Engineer: A leucine one residue from the end of the chain marks this site on our target, DNA primase, or possibly one domain of it. The target sequence is: MDATQFDLFVAEALTTERETDTVLGPDELYGLYTSWCLIHKAQPDAAGALFVALRERGIDPENCEMAMTGPAAADYILASAPSLI

The starting minibinder is: SIDKKIKLVEKAIKGDPSRKEVIDVFKEVIKFLEKLKKIDKKLRKKIEKLIKWIKEQIKIIKTLKKDSKMAKYLYNIQLNALKILLKQLKNN

Here is the predicted structure of the unmutated complex.
């Protein structure tokens, strides 16, 4: 586990600067995290490890009031797309 | 047909769609894919992957500020990705 990895993820992929209609759920947070890891060529930890790290940083995975940054959301959309070839 | 759904997605891209319009397109494509999955067993796994991805896109949209500039940008990315995925599925 690399505490620096989680700090960078939070700093780059999450923001308090936008109004949102709904909170991010655990599935969206983990999908965002794994997509961020893929782009940064990092090995993702399991969802449980991410959620522990988020709670340690004051982010409740069950009620995350932060939003995705635009760049991270775009990366998540594209990186999560399956190959159907 | 898959071509009909590709054209549906293309029309949405051109129309500067609202959140509701994007979600409605996604739901219509899911409905079509659920039918196709029952008929075409060779493509079943690929269809299931696509349905899962589309459902995830609906969840993402609901976390965005409705029809903000950023949301509209992301709708465009989602719809163009869906168009590409449908073309890939067609070519199997």
């Amino acid at each position: 586990m690399d505490a620096t990895q989680f700090d960078l993820f939070v700093a780059e992929a999450l923001t308090t600067e936008r109004e949102t209609d709904t909170v991010l759920g655990p599935d969206e947070l983990y999908g965002l995290y794994t997509s961020w890891c893929l782009i940064h060529k990092a090995q993702p930890d399991a969802a449980g490890a991410l959620f522990v790290a988020l709670r340690e940083r004051g982010i409740d995975p069950e009620n995350c009031e932060m939003a995705m940054t635009g760049p991270a959301a775009a990366d998540y959309i594209l990186a999560s797309a399956p190959s159907l070839i | 047909s898959i071509d009909k759904k590709i054209k549906l997605v293309e029309k949405a891209i051109k129309g500067d769609p609202s959140r509701k319009e994007v979600i409605d397109v996604f739901k219509e494509v899911i409905k079509f894919l659920e039918k196709l999955k029952k008929i075409d067993k060779k493509l079943r796994k690929k269809i299931e992957k696509l349905i899962k991805w589309i459902k995830e896109q609906i969840k993402i949209i609901k976390t965005l500020k409705k029809d903000s500039k950023m949301a509209k940008y992301l709708y465009n990315i989602q719809l163009n990705a869906l168009k590409i995925l449908l073309k890939q599925l067609k070519n199997n």

Analyst: Binder helices 3 and 4 face a helical stretch of the target, including A73, A74 and I77, and its tail from A81 to I85. That leucine is target L84. All structures and binding changes here are computed, not measured. Every substitution is in the binder, and each variant is compared with the incumbent, the best design so far.

Engineer: What is the impact of K66P/I77V/L85S on binding strength?

Analyst: Predicted strength increases, making this the incumbent. Loop residue P66 rests on target E19, where lysine had no steady contact, and the neighboring backbone at binder T63 gains a hydrogen bond to that glutamate. Proline may steady the loop. Binder V77 keeps isoleucine's contacts with target A74, I77 and L78, while S85 only grazes the tail that leucine lay against. No substitution can be credited alone.

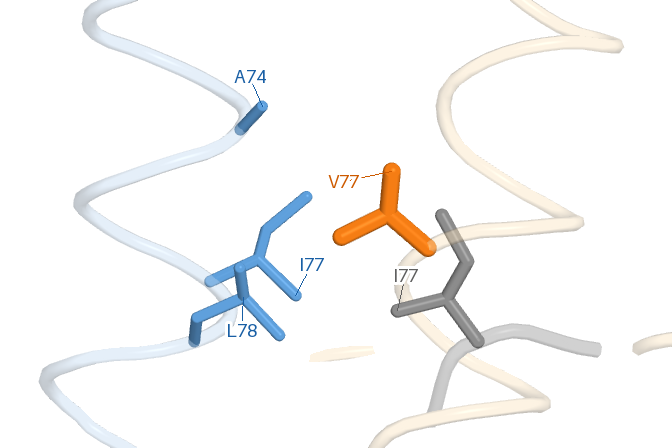
I77V beside target A74, I77 and L78, with the old side chain gray, the new one orange and target residues blue. Throughout, dashed lines are the polar contacts of just the one model drawn; the text follows the consensus of the predictions, so the two can differ.

Engineer: What is the net effect of K59Q/K62E?

Analyst: A large predicted loss. In binder helix 3, K59 gives up its salt bridge to target E28, and position 62 loses its packing and backbone hydrogen bond with target T22. Removing positive charge probably suits this acidic region poorly.

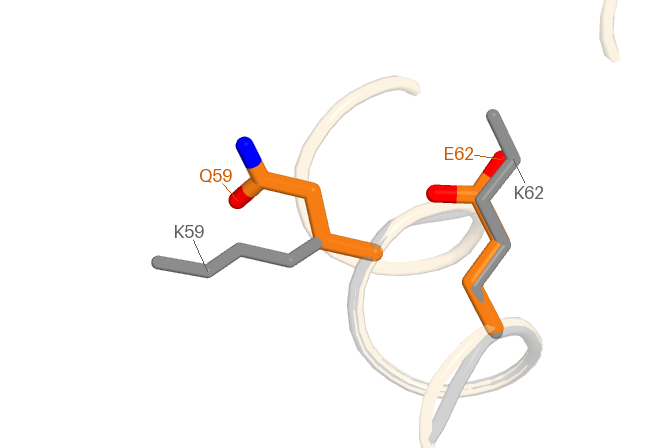
K59Q/K62E, with the old binder laid onto the new pose and no target residue close enough to draw.

Engineer: What should I expect from K46E/K49R/L50R?

Analyst: It is expected to diminish binding sharply. These helix 3 residues face the target's tail. E46 loses lysine's hydrogen bond to the target I85 backbone. R49 and R50 still meet target P82, but R50 drops leucine's contact with target L84, plausibly because a charged group makes a poor hydrophobic partner.

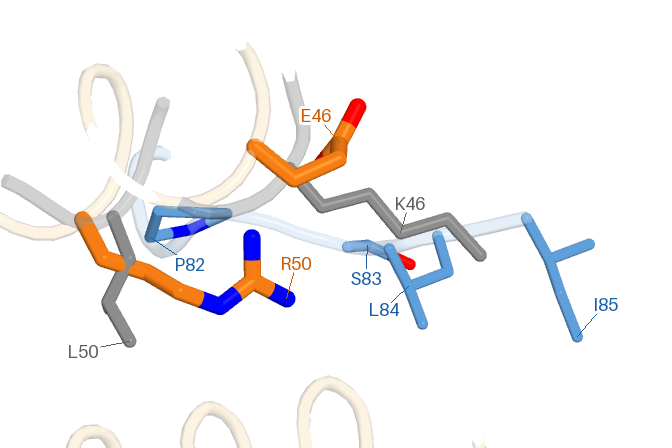
L50R and K46E near target P82, L84 and I85.

Engineer: Can K65Q/L74I be regarded as beneficial?

Analyst: No, it is modelled as strongly detrimental. Loop residue Q65 settles against target R18, which lysine only brushed. In helix 4, I74 keeps target I77 but loses target A73 and A74. Branching close to the backbone may fit those small alanines less well.

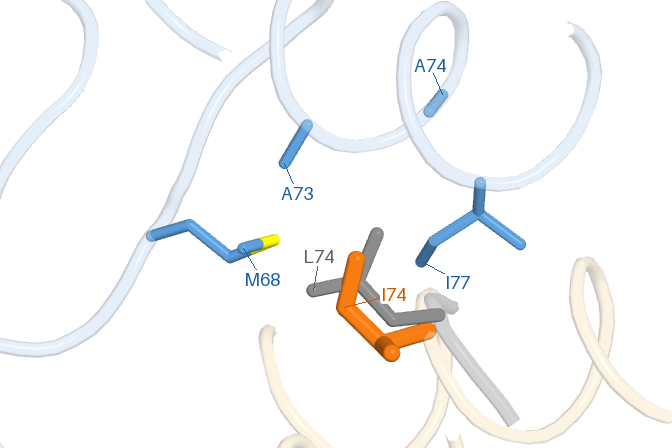
L74I beside target A73, A74 and I77.

Engineer: Does K62E/L64R/L89V push affinity up or down?

Analyst: Far down, in the prediction. Loop residue R64 gains a hydrogen bond to the target M68 backbone, where leucine made little contact. However, E62 loses lysine's hold on target T22, and the shorter V89 in helix 4 hardly reaches target L84. Those losses apparently outweigh the new bond.

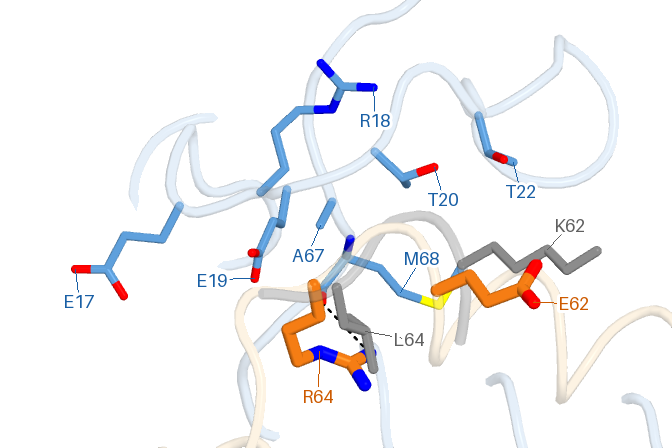
L64R and K62E near target E19, T20, T22 and M68.

Engineer: How does R19Q/I60F affect binding strength?

Analyst: Computed strength increases, and this becomes the incumbent. Binder position 19, in helix 2, has no steady contact either way. In helix 3, F60 keeps target M68 and trades target Y76 for I77, so its broad ring may suit that hydrophobic patch, though it is not tested alone. The gain comes despite losing the salt bridge from binder K59 to target E28.

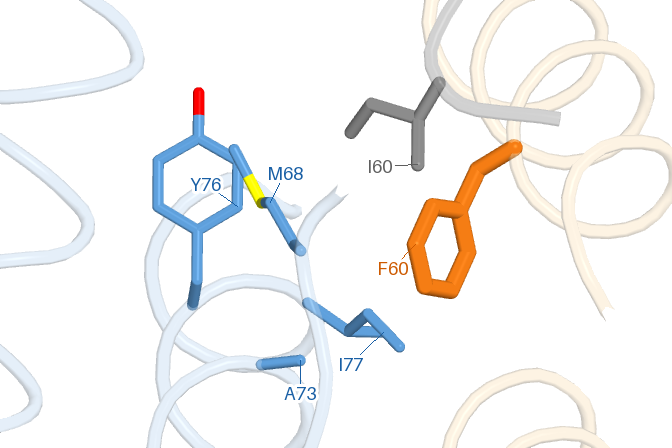
I60F among target M68, A73, Y76 and I77.

Engineer: What does Y73S/L89M do on balance?

Analyst: It gives a heavy net loss in modelled binding. Binder Y73 in helix 4 covers target A74, a contact the small serine cannot keep. M89 still meets target L84 as leucine does, so the missing ring is the more visible suspect.

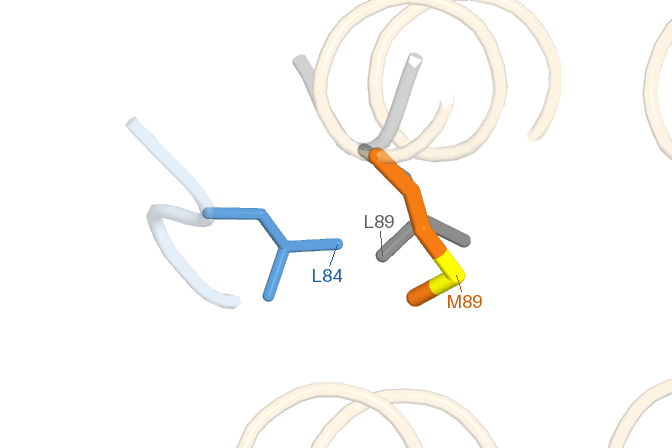
L89M beside target L84.

Engineer: What is the expected effect of V77I/L89I?

Analyst: Binding is expected to weaken greatly. Restoring the binder's original isoleucine at 77 keeps the contacts with target A74, I77 and L78, and I89 stays against target L84. The contacts do not explain this result.

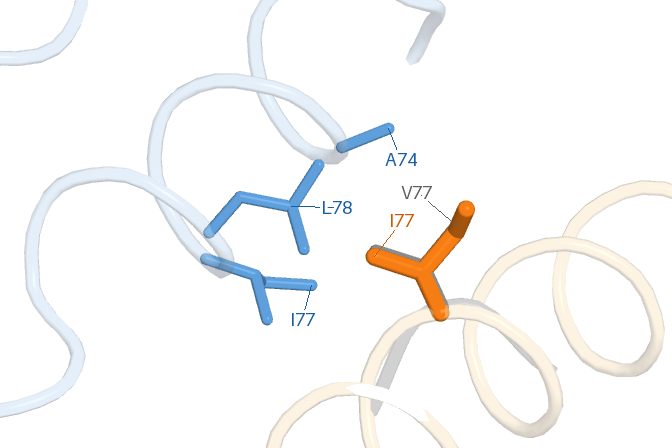
V77I facing target A74, I77 and L78.

Engineer: Would K46R/P66Y/Q88L help engagement of the target?

Analyst: No, it is predicted to be very harmful, and the binder cannot be placed reliably. In the incumbent, K46 and Q88 hydrogen-bond to the backbone of the target's tail, and P66 leans on target E19. Leucine's side chain cannot make glutamine's bond, which may contribute.

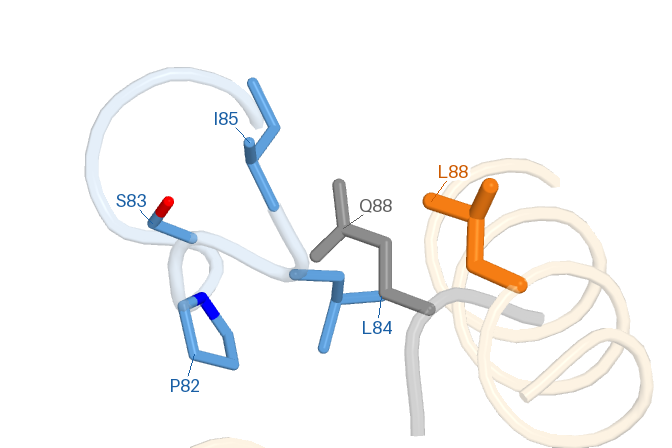
Q88L near target P82, L84 and I85.

Engineer: Which way does Q57E/S85G move affinity?

Analyst: Steeply down, by prediction. E57 in helix 3 skims target I77 and S80, as glutamine does. G85 loses serine's light touch on target A81 and P82, and binder L50 slips off that proline. Glycine may loosen helix 4, and a charge may sit badly beside an isoleucine.

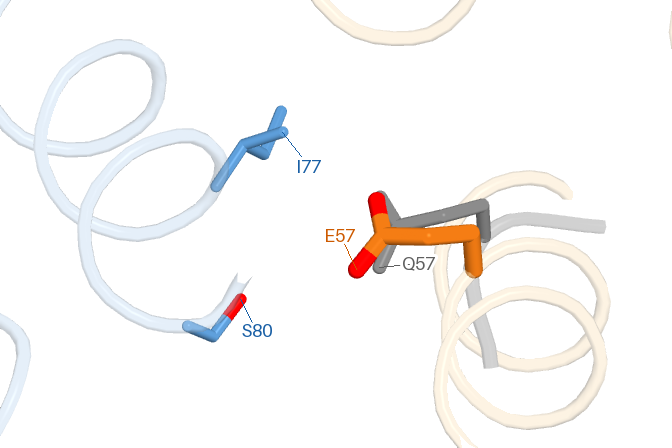
Q57E near target I77 and S80.

Engineer: What is the impact of K62R/M70I?

Analyst: Predicted binding strength decreases greatly. R62 remains marginal to the interface, like lysine in the incumbent. I70 in helix 4 meets target T15 and E17 instead of G70. Flexible methionine may lie more easily against the backbone that glycine leaves exposed.

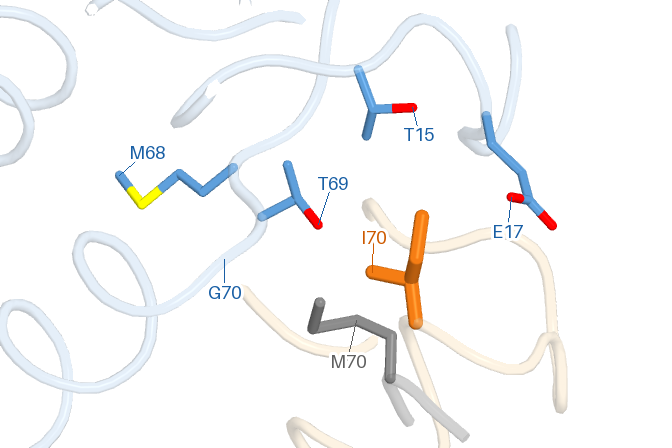
M70I with target T15, E17 and G70.

Engineer: And the net effect of A81L/N92I?

Analyst: A large loss in computed binding. L81 in helix 4 reaches target I77, L78 and A81, where alanine only grazed L78. But binder K49 and L50 lose their tail contacts, and I92 loses asparagine's hydrogen bond to the target L84 backbone. The added bulk may displace the tail.

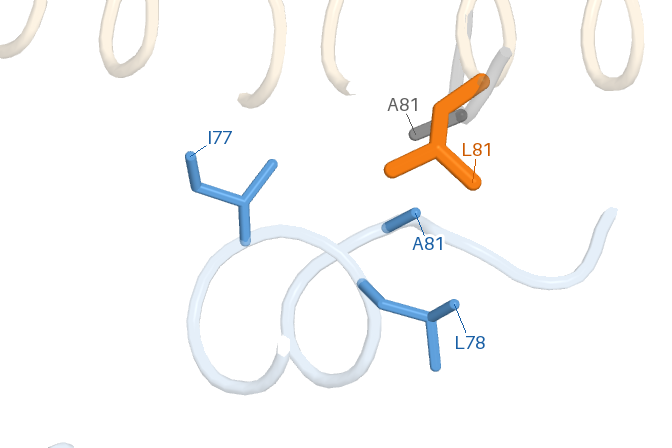
A81L against target I77, L78 and A81.

Engineer: What do you expect of Q78L/A81L?

Analyst: Binding is expected to diminish severely, with no trustworthy pose. In the incumbent's helix 4, Q78 lies against target I77 and A81 sits near target L78. Leucines look chemically suitable, but there may be too little room.

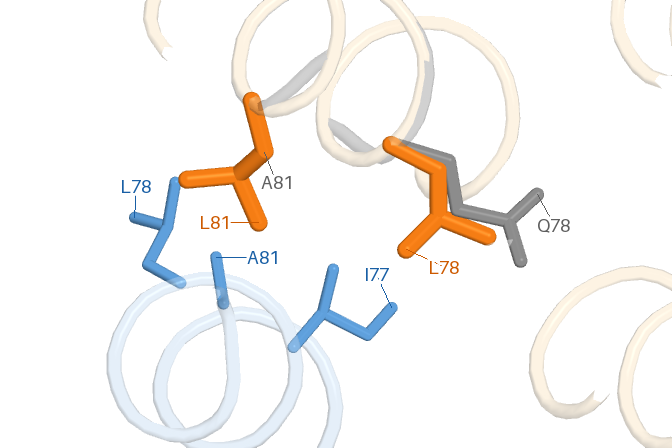
A81L and Q78L near target I77, L78 and A81, with the variant laid onto the earlier design's pose.

Engineer: Is K46G/S85E beneficial?

Analyst: No, it is highly detrimental in the model. E85 presses on target P82 more than serine does, but G46 loses the bond to target I85 and most contact with target L84. Binder Q88 also lets go of both, suggesting that the contacts holding the tail depend on each other.

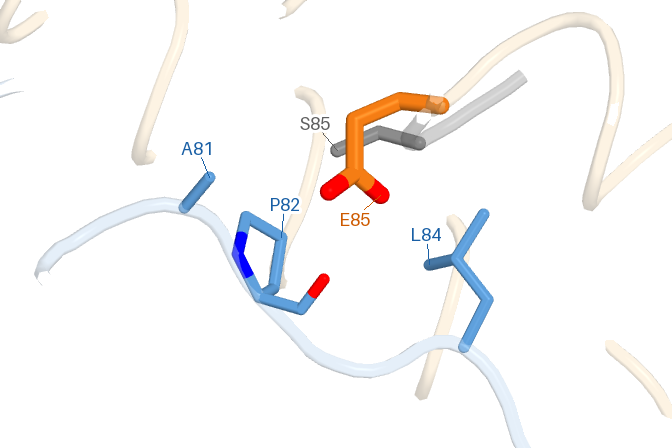
S85E beside target A81, P82 and L84.

Engineer: Does Q57M/L74V raise or lower affinity?

Analyst: It lowers predicted affinity greatly, leaving the binder's placement uncertain. The incumbent's Q57 is only a fringe contact, whereas its L74 spans target A73, A74 and I77. Valine may be too short for that.

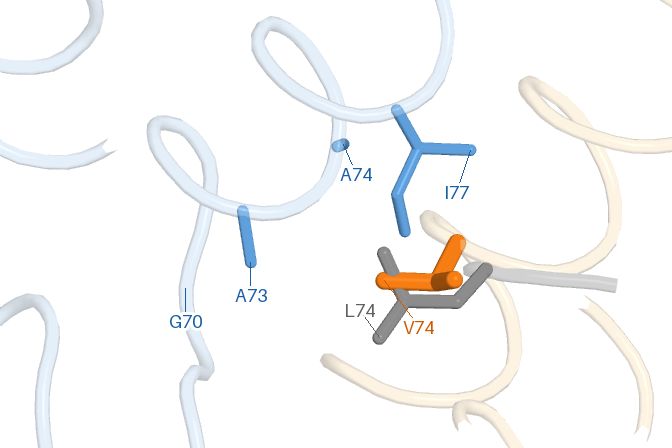
L74V near target A73, A74 and I77.

Engineer: How does binding strength respond to Q57R/K62Q/A81S?

Analyst: Modelled strength falls steeply, and no dependable complex emerges. The original residues make only glancing contacts: Q57 with target I77 and S80, K62 with target E19 and T20, and A81 with target L78. Such light contacts leave the loss unexplained.

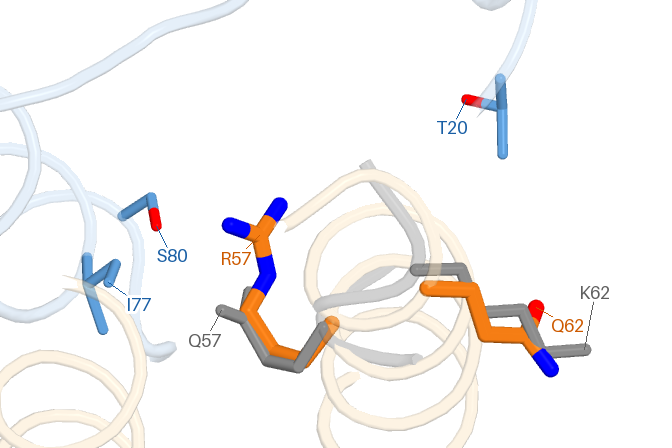
Q57R and K62Q near target T20, I77 and S80, with the variant laid onto the earlier design's pose.

Engineer: What is the net result of Q57Y/S85M?

Analyst: A major predicted loss, again without a reliable pose. Both substitutions enlarge polar residues that lightly touch the target, Q57 near its S80 and S85 near its P82. Crowding is possible, but there are no new contacts to confirm it.

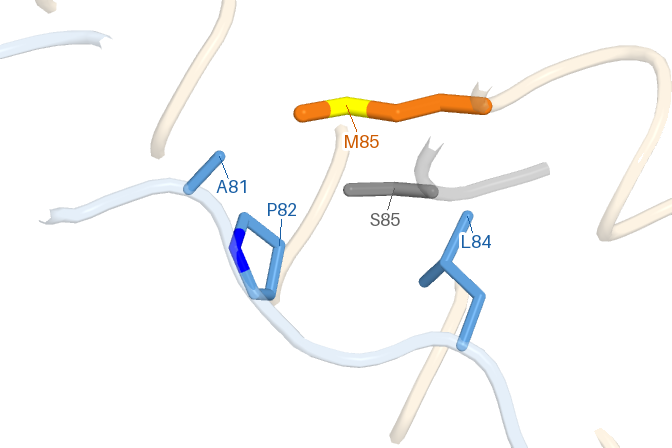
S85M near target A81, P82 and L84.

Engineer: What effect is expected from L74F/N92Y?

Analyst: It is expected to reduce binding greatly. F74 keeps leucine's contacts with target A73, A74 and I77, although binder M70 leaves target G70. At the binder's end, Y92 loses asparagine's backbone bond to target L84, and binder L50 and Q88 stop packing against that leucine. A loosened tail is a plausible cause.

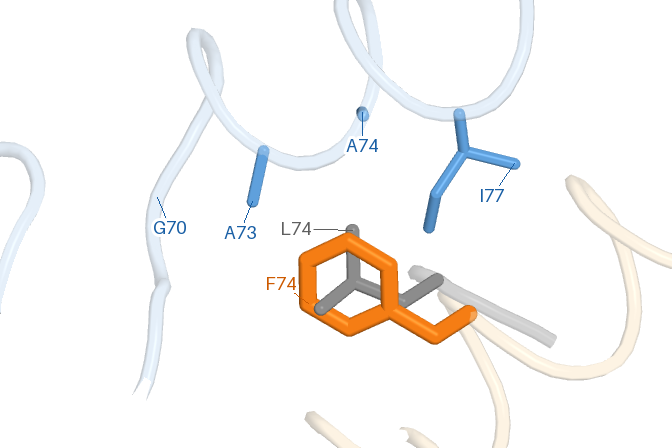
L74F among target G70, A73, A74 and I77.

Engineer: Can I61A/K62N be considered beneficial?

Analyst: Yes, it is predicted to be beneficial and becomes the incumbent. In helix 3, position 61 has no steady target contact either way, and N62 brushes target E19 and T20 as lysine did. Binder L74 even loses contact with target I77, so the contacts do not account for the gain.

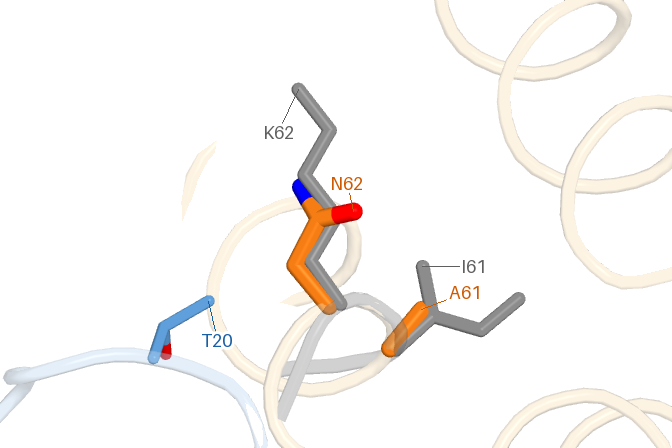
K62N and I61A near target T20.

Engineer: Which design is best overall?

Analyst: This incumbent, with a confidently modelled interface and far better predicted binding than the start. It carries R19Q/I60F/I61A/K62N/K66P/I77V/L85S: SIDKKIKLVEKAIKGDPSQKEVIDVFKEVIKFLEKLKKIDKKLRKKIEKLIKWIKEQIKFANTLKPDSKMAKYLYNVQLNALKISLKQLKNN

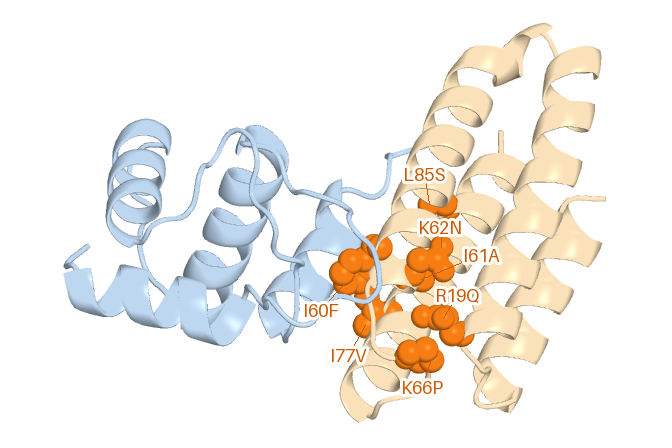
The whole final complex, with the target pale blue, the binder pale orange and side chains that differ from the start as orange spheres.

Engineer: So what does this target want from a binder?

Analyst: The predictions favor holding its tail with both packing and hydrogen bonds. Binder L50 and L89 supply hydrophobic contact with target L84, while K46, Q88 and N92 bond to the tail's backbone. Binder K49 and W53 cover target P82, and W53 also bonds to target S80.

Around the target's helical stretch, they favor closely fitted, mostly hydrophobic side chains: binder F60 against target M68 and I77, M70 against target G70, Y73 and L74 against its alanines, and V77 and Q78 against its I77. Near target E19, they favor the binder loop with P66 and the backbone bond from T63.

They favor keeping binder Q57, a small alanine at 81 and serine at 85. Avoid extra bulk there, glutamate at 62, charge at 50, and side chains that give up the tail's hydrogen bonds. Since substitutions always come in groups here, each single-position preference remains an inference.